# Changes to an antibody Fv at the surface of a VRR-NUC domain protein

The target is a VRR-NUC domain-containing protein from Bacillota, and the sequence used may represent a single domain of it. The site spans strands, helices and their adjoining loops.

Target sequence: MRERDVEQYLKKQIKDRGGKSWKWTSPGVRGVPDQILTLPNGLVVFVEVKEENGRLRPDQQRVLDVLDALNQDTYVVYGKEGVDNLICDLEAWGMFDNGAR

Starting antibody Fv: VH: EVQLQQSGTVLARPGASVKMSCEASGYTSALGLMHWLKKRPGQGLEWIGTILLYNGATSYNQRFKGKAKLTAVTSTSTAYMELSSLTNEDSAVYYCTRNGYLNPRLIFFKYWGQGTTLTVSS VL: DIQMTQTTSSLSASLGDRVTISCRASQDISKSLTWYQQKPDGTVKLLIYYSNTLQSGVPSRFSGSGSGTDYSLTISNLEQEDVANYFCQQSRSSVLTFGGGTKLEIK

Backbone model:
């Protein structure tokens, strides 16, 4: 499964659960995470999407480190299984519950 | 930025239990993981276990299962570790840490508490 | 468990020197290797993660290299504040393990 296919799978899984995954492009800044998830509970999660055998580039690692230092929620997924694990975690953590507003 | 404040030095007798704490100040991340490590003089660090502050989910090093119990209070961003049935081998400095960004293929400890010294003696 | 070995337990060097500290894994860890500095007062600081990514705020005289089973931390232009214990950690497996450390002293 290519990285683009993993990205589309993530978008569908998030949309099916009441969230939205937005492709993030940032002119002039390399390495931003591929997706911004906006979830029904009001939280935002930055997600870097990789195919199963993919690796983070150094610029991607630096941006993720900055986001973490700013207390943002970040997650790196590898392949379809990585997406399934993220979705399972978000469900278990109540991130798709919209009653907390 | 995250700062980790650990509870103070503990003196305990063999057979007792002790509970130590690690409070994360300035911490607002919902997906934050806290890790506990053991350091004895002349030895490398040992990973004890990990807890997700948000829901209390834990993962343990098998060597510490039954010895250590990890809990958390989400409202105060505080993790706790209870060590039971203490022996001299439990005398160590214990660190809490928090990893950097979440990557299932790379766990690195970006933030460190100052350590809690436990001395077990009769 | 993956064993992490730092064969040099202590190292003595002069101010301004270039030193290299080695760490070997018992199996391929695919650059999932992190370096830490522990000062004499016990405080621990992250230096380098993913083999060679320098943590923000760490002086550029620190660098990391390696792949597979063999990894190195290099400190250039050694300063008095670099007196510390340096240890590695792997996260390739779910059981995290650490090297025994290399204590650096300035003569």
């Amino acid at each position: 499964m290519r990285e683009r296919d993993v990205e589309q799978y993530l978008k569908k899984q998030i949309k099916d659960r009441g969230g939205k995954s937005w492709k993030w492009t940032s002119p002039g800044v390399r390495g931003v995470p591929d997706q911004i998830l906006t979830l029904p509970n009001g939280l935002v999660v930055f997600v870097e999407v990789k195919e199963e055998n993919g690796r983070l580039r150094p610029d991607q690692q630096r941006v993720l480190d900055v986001l973490d230092a700013l207390n943002q929620d970040t997650y790196v997924v590898y392949g379809k299984e990585g997406v399934d694990n993220l979705i399972c975690d978000l469900e278990a953590w109540g991130m798709f519950d919209n009653g907390a507003r | 930025e995250v700062q980790l404040q650990q509870s103070g030095t503990v003196l305990a007798r063999p057979g007792a239990s002790v509970k130590m704490s690690c409070e994360a100040s300035g911490y607002t991340s919902a997906l934050g993981l806290m890790h506990w490590l053991k350091k004895r003089p002349g030895q490398g660090l040992e990973w004890i276990g990990t807890i997700l502050l948000y829901n209390g989910a834990t993962s343990y090093n098998q060597r510490f299962k039954g010895k250590a119990k990890l809990t958390a209070v989400t409202s105060t961003s505080t993790a706790y570790m209870e060590l039971s049935s203490l022996t001299n081998e439990d005398s160590a400095v214990y660190y809490c840490t928090r990893n950097g960004y979440l990557n299932p293929r790379l766990i690195f400890f970006k933030y460190w508490g100052q350590g809690t010294t436990l001395t077990v003696s009769s | 468990d993956i064993q992490m070995t730092q064969t040099t337990s202590s190292l003595s060097a002069s101010l301004g020197d270039r030193v290299t500290i080695s760490c070997r894994a018992s199996q391929d860890i695919s650059k999932s290797l992190t370096w830490y500095q522990q000062k004499p007062d016990g405080t621990v600081k992250l230096l380098i993660y993913y083999s060679n990514t320098l943590q923000s705020g760490v002086p550029s005289r620190f660098s990391g290299s390696g792949s597979g089973t063999d990894y190195s931390l290099t400190i250039s232009n050694l300063e008095q504040e670099d007196v510390a214990n340096y240890f590695c950690q792997q996260s390739r497996s779910s059981v995290l393990t650490f090297g025994g450390g290399t204590k650096l002293e300035i003569k």

Residues are numbered sequentially along each chain, not by an antibody numbering scheme. All structures and binding effects described here are computed predictions, not experimental measurements. Each trial is compared with the parent sequence, the best design up to that point, and its changes are discarded unless they improve on it.

## Trial 1: heavy-chain Tyr101Arg

Heavy-chain Tyr101Arg greatly reduces predicted binding. The tyrosine, in CDR-H3, lies against target Leu56, Leu64, Asp65 and Val76, whereas the variant cannot be placed reliably. A charged group probably suits this largely nonpolar patch poorly.

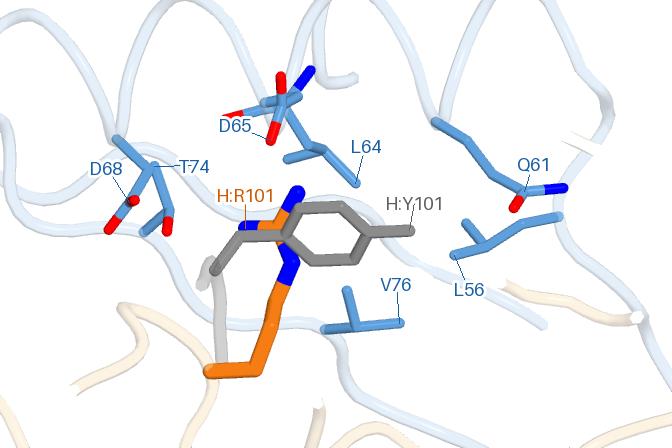
Heavy-chain Tyr101Arg overlaid on the parent pose, with the old side chain gray, the new one orange and target residues, including Leu56, Leu64 and Val76, blue. These views use one predicted model apiece and draw its polar contacts as dashes; some don't hold up in repeat predictions, and the text doesn't count them.

## Trial 2: heavy-chain Arg105Lys

The predicted effect of heavy-chain Arg105Lys is negative. This CDR-H3 arginine rests on target Tyr78 and hydrogen-bonds to the backbone of target Glu52, while lysine finds no lasting partner. Positive charge alone appears insufficient to replace the flat guanidinium group.

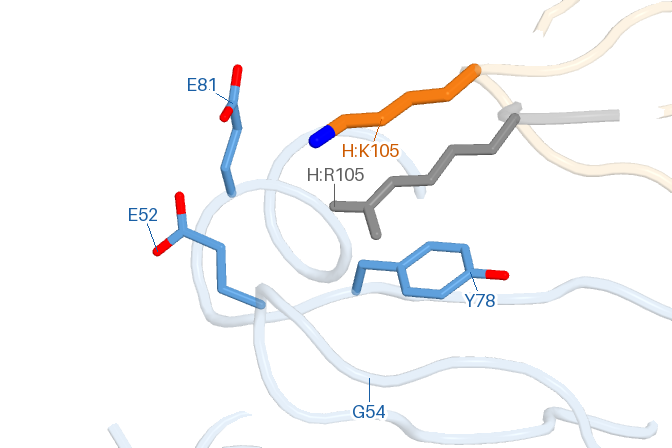
Heavy-chain Arg105Lys beside target Glu52 and Tyr78.

## Trial 3: heavy-chain Leu52Trp and light-chain Tyr50Ser

Together, heavy-chain Leu52Trp and light-chain Tyr50Ser sharply reduce predicted binding. In CDR-H2, tryptophan touches target Trp93 as leucine does, but in CDR-L2, serine loses the tyrosine's contact with target Arg55. The Fv also shifts, and either added bulk or lost packing could be responsible.

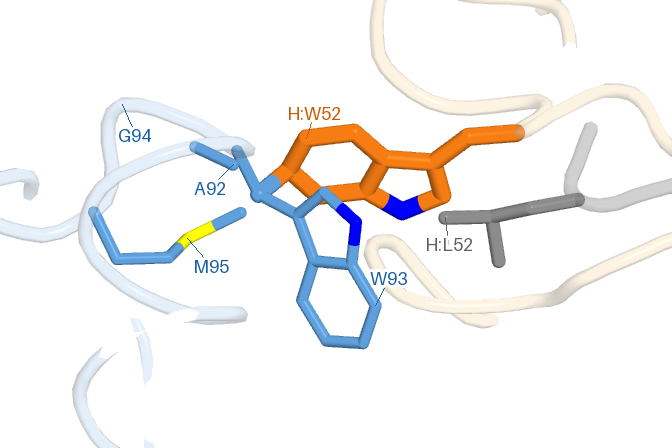
Heavy-chain Leu52Trp near target Trp93 and Met95.

## Trial 4: heavy-chain Ser29Met, Gly100Asn and Tyr101Met

Heavy-chain Ser29Met, Gly100Asn and Tyr101Met have a strongly negative predicted effect. Beforehand, the CDR-H1 serine hydrogen-bonds to target Asp73, the CDR-H3 glycine grazes target Asp68, and the tyrosine covers the nonpolar patch. The variant's placement is too uncertain to show which change matters.

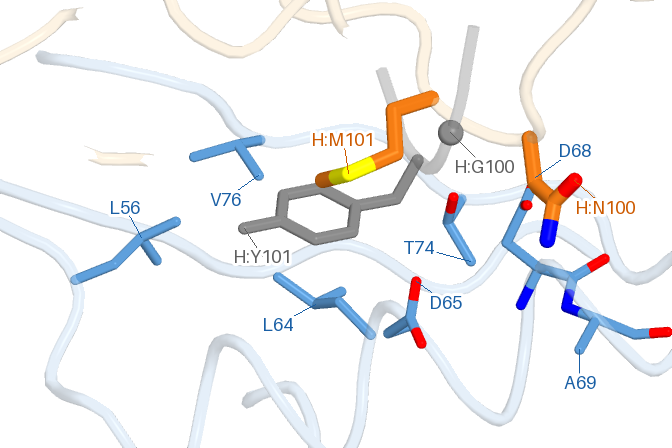
Heavy-chain Tyr101Met and Gly100Asn overlaid on the parent pose, near target Leu64, Asp68 and Val76.

## Trial 5: heavy-chain Arg98Lys and Phe108Lys

With heavy-chain Arg98Lys and Phe108Lys, both in CDR-H3, predicted binding is greatly reduced. The arginine's salt bridge to target Asp68 disappears, while position 108 has no stable target contact before or after. The Fv moves, and heavy-chain Tyr101 leaves target Leu56 and Asp65, suggesting a wider disturbance of the loop.

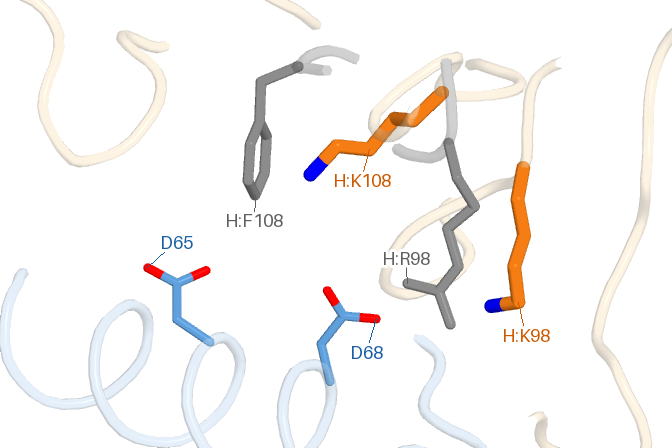
Heavy-chain Arg98Lys and Phe108Lys with target Asp65 and Asp68.

## Trial 6: heavy-chain Leu31Val and Arg105Ile

Combining heavy-chain Leu31Val and Arg105Ile has a large negative predicted effect. In CDR-H1, valine preserves the contacts with target Asp73 and Trp93 and adds Met95. Isoleucine still meets target Tyr78 but cannot supply the hydrogen bond to Glu52. That loss may contribute, although contacts also rearrange elsewhere and neither change is isolated.

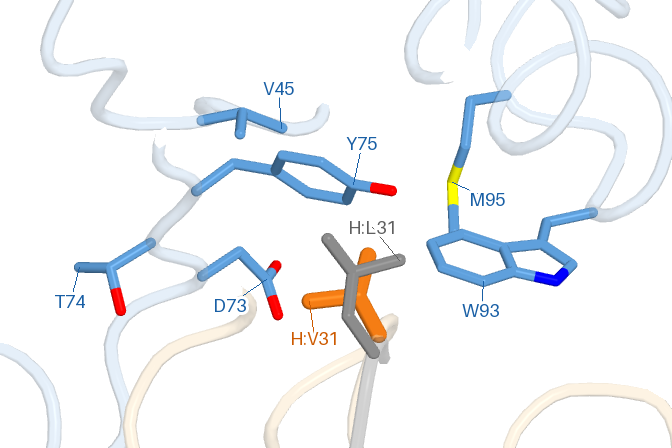
Heavy-chain Leu31Val among target Asp73, Trp93 and Met95.

## Trial 7: heavy-chain Asn103Asp

Heavy-chain Asn103Asp improves predicted binding and enters the parent sequence. At this CDR-H3 position, both side chains touch target Val76 and Tyr78 and hydrogen-bond to the latter. Heavy-chain Arg105 gains a hydrogen bond to the backbone of target Gly54, so the new charge may act indirectly by positioning the loop.

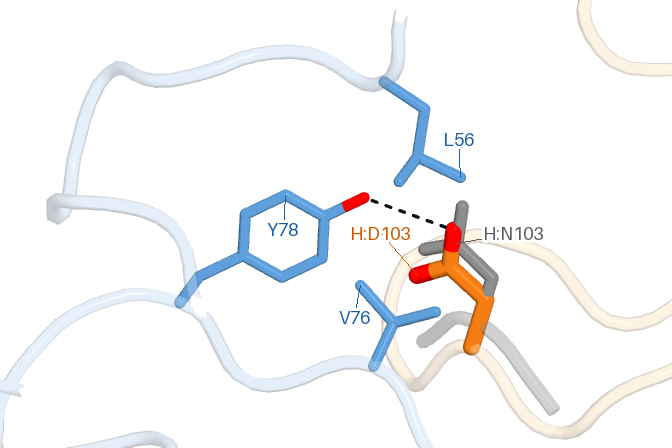
Heavy-chain Asn103Asp beside target Val76 and Tyr78.

## Trial 8: heavy-chain Tyr101Arg

On the new parent sequence, heavy-chain Tyr101Arg again greatly reduces predicted binding. Arginine keeps target Leu64, reaches Gln61 and forms a salt bridge with Asp65, but gives up Leu56 and Val76. Heavy-chain Lys110 loses its own bridge to that aspartate, so nonpolar packing seems to be sacrificed merely to exchange one ion pair for another.

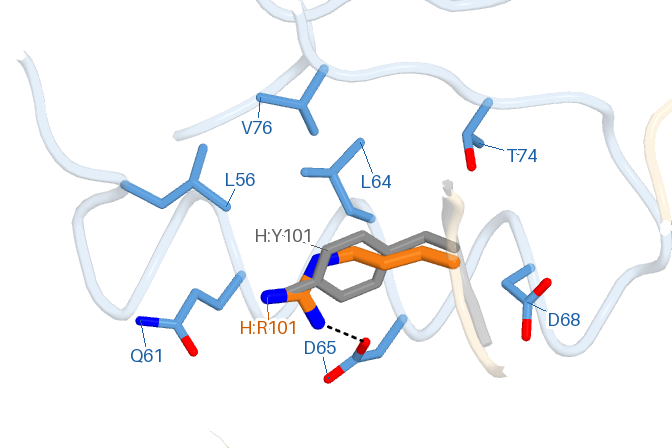
Heavy-chain Tyr101Arg near target Gln61, Leu64 and Asp65.

## Trial 9: heavy-chain Ala30Ile and Pro104Ser

The predicted effect of heavy-chain Ala30Ile with Pro104Ser is positive, and both are carried forward. In CDR-H1, isoleucine retains alanine's contacts with target Leu43 and Asp73 and extends to Met95. In CDR-H3, proline only touches target Tyr78, whereas serine pairs its backbone with target Val76, hydrogen-bonds to the Tyr78 backbone and to Asn85, and meets Gly82.

Unlike proline, serine has a backbone NH, which plausibly helps the loop join the target strand. Heavy-chain Asp103 largely withdraws from the target as this happens. The share of each change remains unresolved.

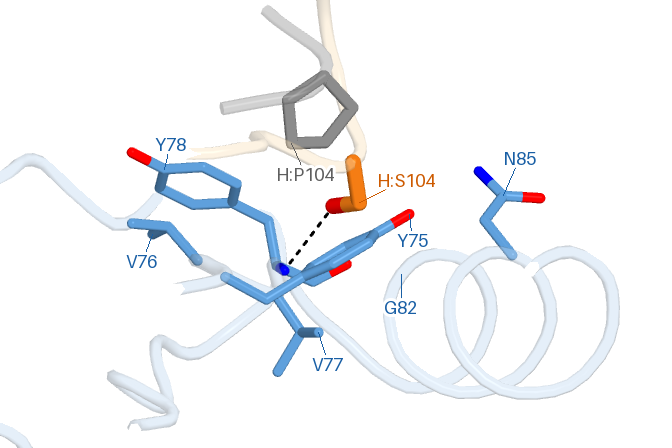
Heavy-chain Pro104Ser alongside target Val76, Tyr78, Gly82 and Asn85.

## Trial 10: heavy-chain Met34Leu, Leu102Ala and Ser104Pro

Heavy-chain Met34Leu, Leu102Ala and Ser104Pro together reduce predicted binding. Position 34, in CDR-H1, makes no lasting target contact with either residue. In CDR-H3, alanine keeps the backbone bonds to target Thr74 and Val76 but falls short of Trp93, and proline removes the serine's hydrogen bonds. Either loss could account for the result.

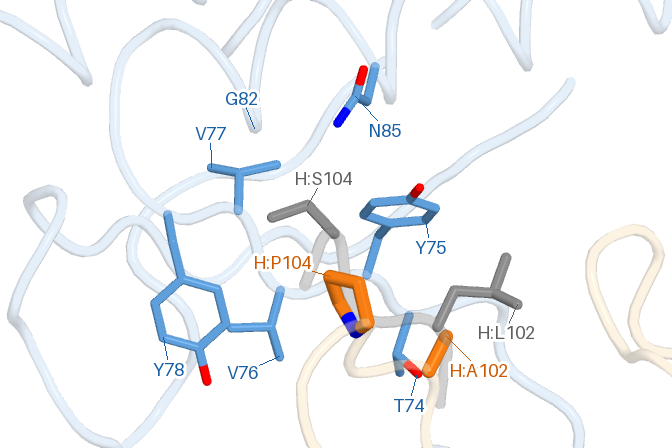
Heavy-chain Leu102Ala and Ser104Pro along target Thr74 to Tyr78.

## Trial 11: heavy-chain Asp103Val

Heavy-chain Asp103Val has a negative predicted effect. Valine sits against target Val76 and Tyr78, which aspartate now only brushes, and heavy-chain Arg105 gains salt bridges to target Glu52 and Glu81. However, heavy-chain Tyr101 loses target Leu56, and heavy-chain Ser104 loses its bond to target Asn85. These losses may outweigh the gains.

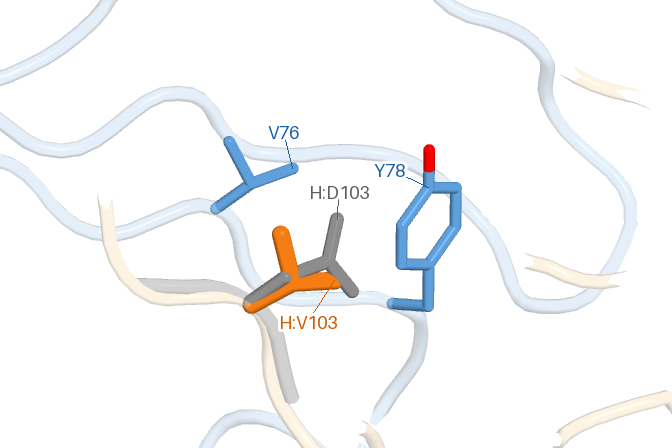
Heavy-chain Asp103Val next to target Val76 and Tyr78.

## Trial 12: heavy-chain Ile30Phe

Heavy-chain Ile30Phe leaves predicted binding essentially unchanged. Phenylalanine maintains the contact with target Leu43 and the backbone bond to Asp73, but no longer meets Met95. The ring appears to be accommodated without benefit, and isoleucine stays.

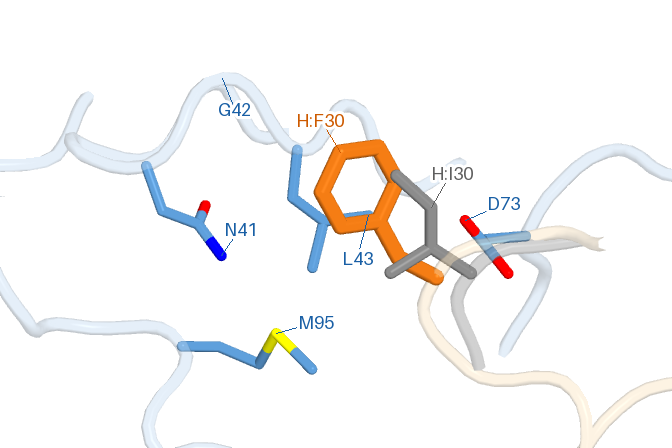
Heavy-chain Ile30Phe near target Leu43, Asp73 and Met95.

## Trial 13: heavy-chain Tyr101Pro

The predicted effect of heavy-chain Tyr101Pro is roughly neutral. Tyrosine contacts target Leu56, Leu64, Thr74 and Val76, while proline contacts Leu64 and Asp68. An aromatic ring therefore seems dispensable in this parent sequence, and arginine's earlier penalty may reflect its charge or shape more than the missing ring.

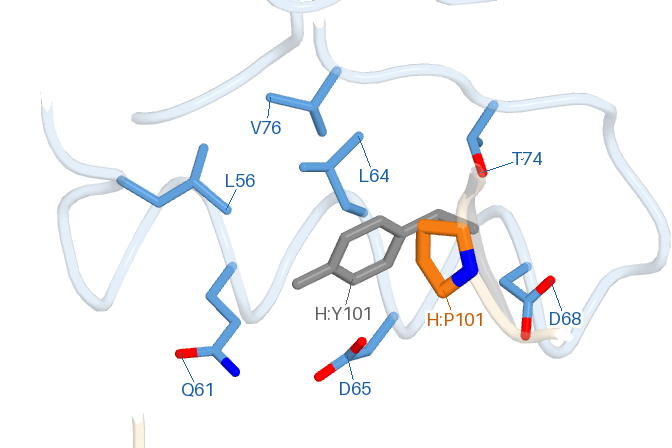
Heavy-chain Tyr101Pro with target Leu64, Asp68 and Val76.

## Trial 14: heavy-chain Tyr111Arg

After heavy-chain Tyr111Arg, predicted binding is about the same. At the end of CDR-H3, a hydrogen bond to target Asp68 becomes a salt bridge. Either polar partner apparently serves, perhaps because the cost of desolvating a charge offsets the added attraction.

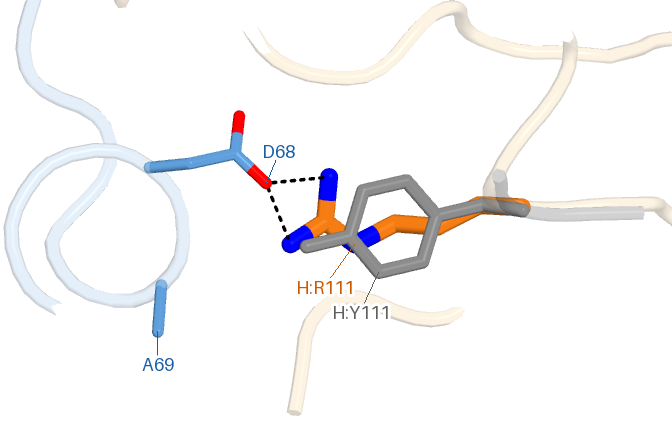
Heavy-chain Tyr111Arg beside target Asp68 and Ala69.

## Trial 15: heavy-chain Asp103Tyr and Tyr111Ile

Pairing heavy-chain Asp103Tyr with Tyr111Ile greatly reduces predicted binding. The new tyrosine replaces aspartate's glancing contacts with packing against target Leu56, Val76 and Tyr78, while heavy-chain Tyr101 loses that leucine. Isoleucine forfeits the hydrogen bond to target Asp68, which also loses its bridge to heavy-chain Arg98. Crowding and lost polar contacts are both plausible causes.

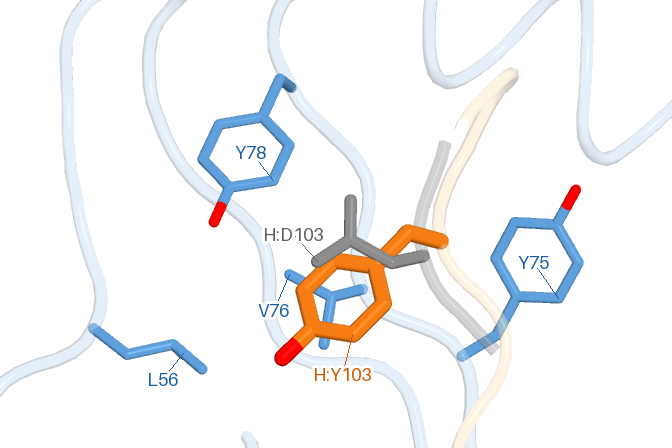
Heavy-chain Asp103Tyr among target Leu56, Val76 and Tyr78.

## Trial 16: light-chain Ser56Val

Light-chain Ser56Val leaves predicted binding practically unchanged. This CDR-L2 serine only skims target Gln61 and Asp65, and valine makes similarly marginal contact with Asp65, consistent with a peripheral position.

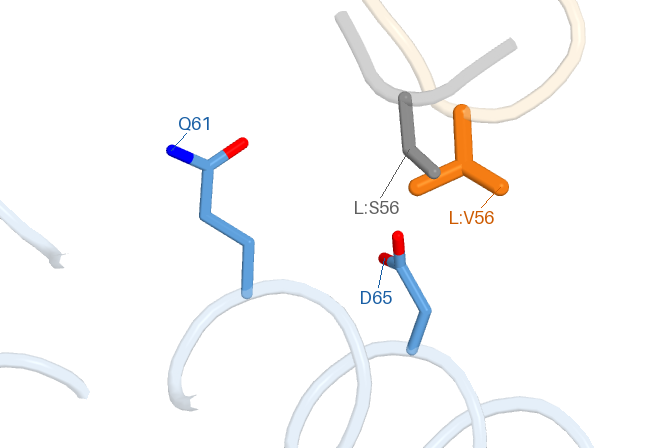
Light-chain Ser56Val near target Gln61 and Asp65.

## Trial 17: heavy-chain Ser29Pro and Phe108Asn, light-chain Thr53Ser

Heavy-chain Ser29Pro and Phe108Asn with light-chain Thr53Ser improve predicted binding, and all are kept. Proline stays against target Asn71 but lacks serine's hydrogen bond to Asp73. Heavy-chain position 108 still has no stable target contact, and light-chain position 53, in CDR-L2, still grazes target Arg55. Light-chain Ser56 gains a hydrogen bond to target Asp65, and proline may stiffen CDR-H1, but the contacts do not clearly explain the improvement.

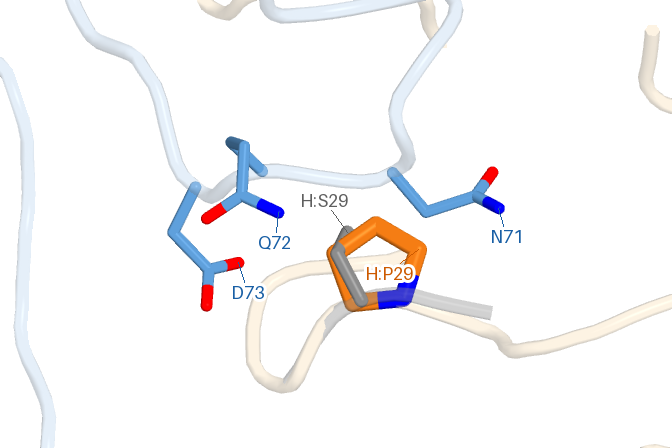
Heavy-chain Ser29Pro beside target Asn71, Gln72 and Asp73.

## The resulting design

The best design comes from trial 17, and its predicted binding is greatly improved over the start, with a confidently modelled interface. It carries heavy-chain Ser29Pro, Ala30Ile, Asn103Asp, Pro104Ser and Phe108Asn, together with light-chain Thr53Ser.

Final sequence: VH: EVQLQQSGTVLARPGASVKMSCEASGYTPILGLMHWLKKRPGQGLEWIGTILLYNGATSYNQRFKGKAKLTAVTSTSTAYMELSSLTNEDSAVYYCTRNGYLDSRLINFKYWGQGTTLTVSS VL: DIQMTQTTSSLSASLGDRVTISCRASQDISKSLTWYQQKPDGTVKLLIYYSNSLQSGVPSRFSGSGSGTDYSLTISNLEQEDVANYFCQQSRSSVLTFGGGTKLEIK

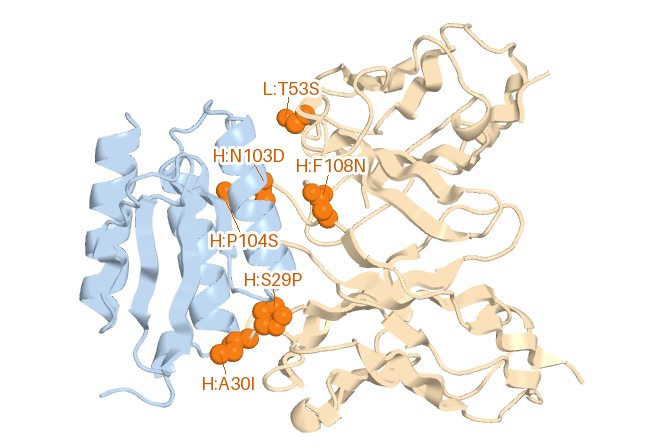
The final complex, with the target pale blue, the Fv pale orange and side chains that differ from the start as orange spheres.

## What the predictions favor

The predictions favor a CDR-H3 whose backbone pairs with the target strand at Thr74 and Val76, using heavy-chain Leu102 and a small polar residue, serine, at 104. Nonpolar side chains at heavy-chain 30, 31, 33, 52 and 54 cover the patch around target Leu43, Trp93 and Met95, with isoleucine and phenylalanine comparable at 30. Target Asp68 is matched by hydrogen-bond donors or cations, namely heavy-chain Lys110 and either tyrosine or arginine at 111. Among the residues tried, aspartate is preferred at heavy-chain 103 and arginine at 105. The light chain adds polar contacts to target Arg55, Gln61 and Asp65.

In the heavy chain, the predictions disfavor arginine at 101, where tyrosine or proline serves, as well as valine at 103 and lysine at 105. Heavy-chain Leu52Trp, Arg98Lys, Leu102Ala, Asp103Tyr, Ser104Pro and Tyr111Ile and light-chain Tyr50Ser also merit caution, although each is tested only in combination. Throughout, a new salt bridge or extra packing appears to offer little predicted benefit when it displaces the contacts of neighbouring residues.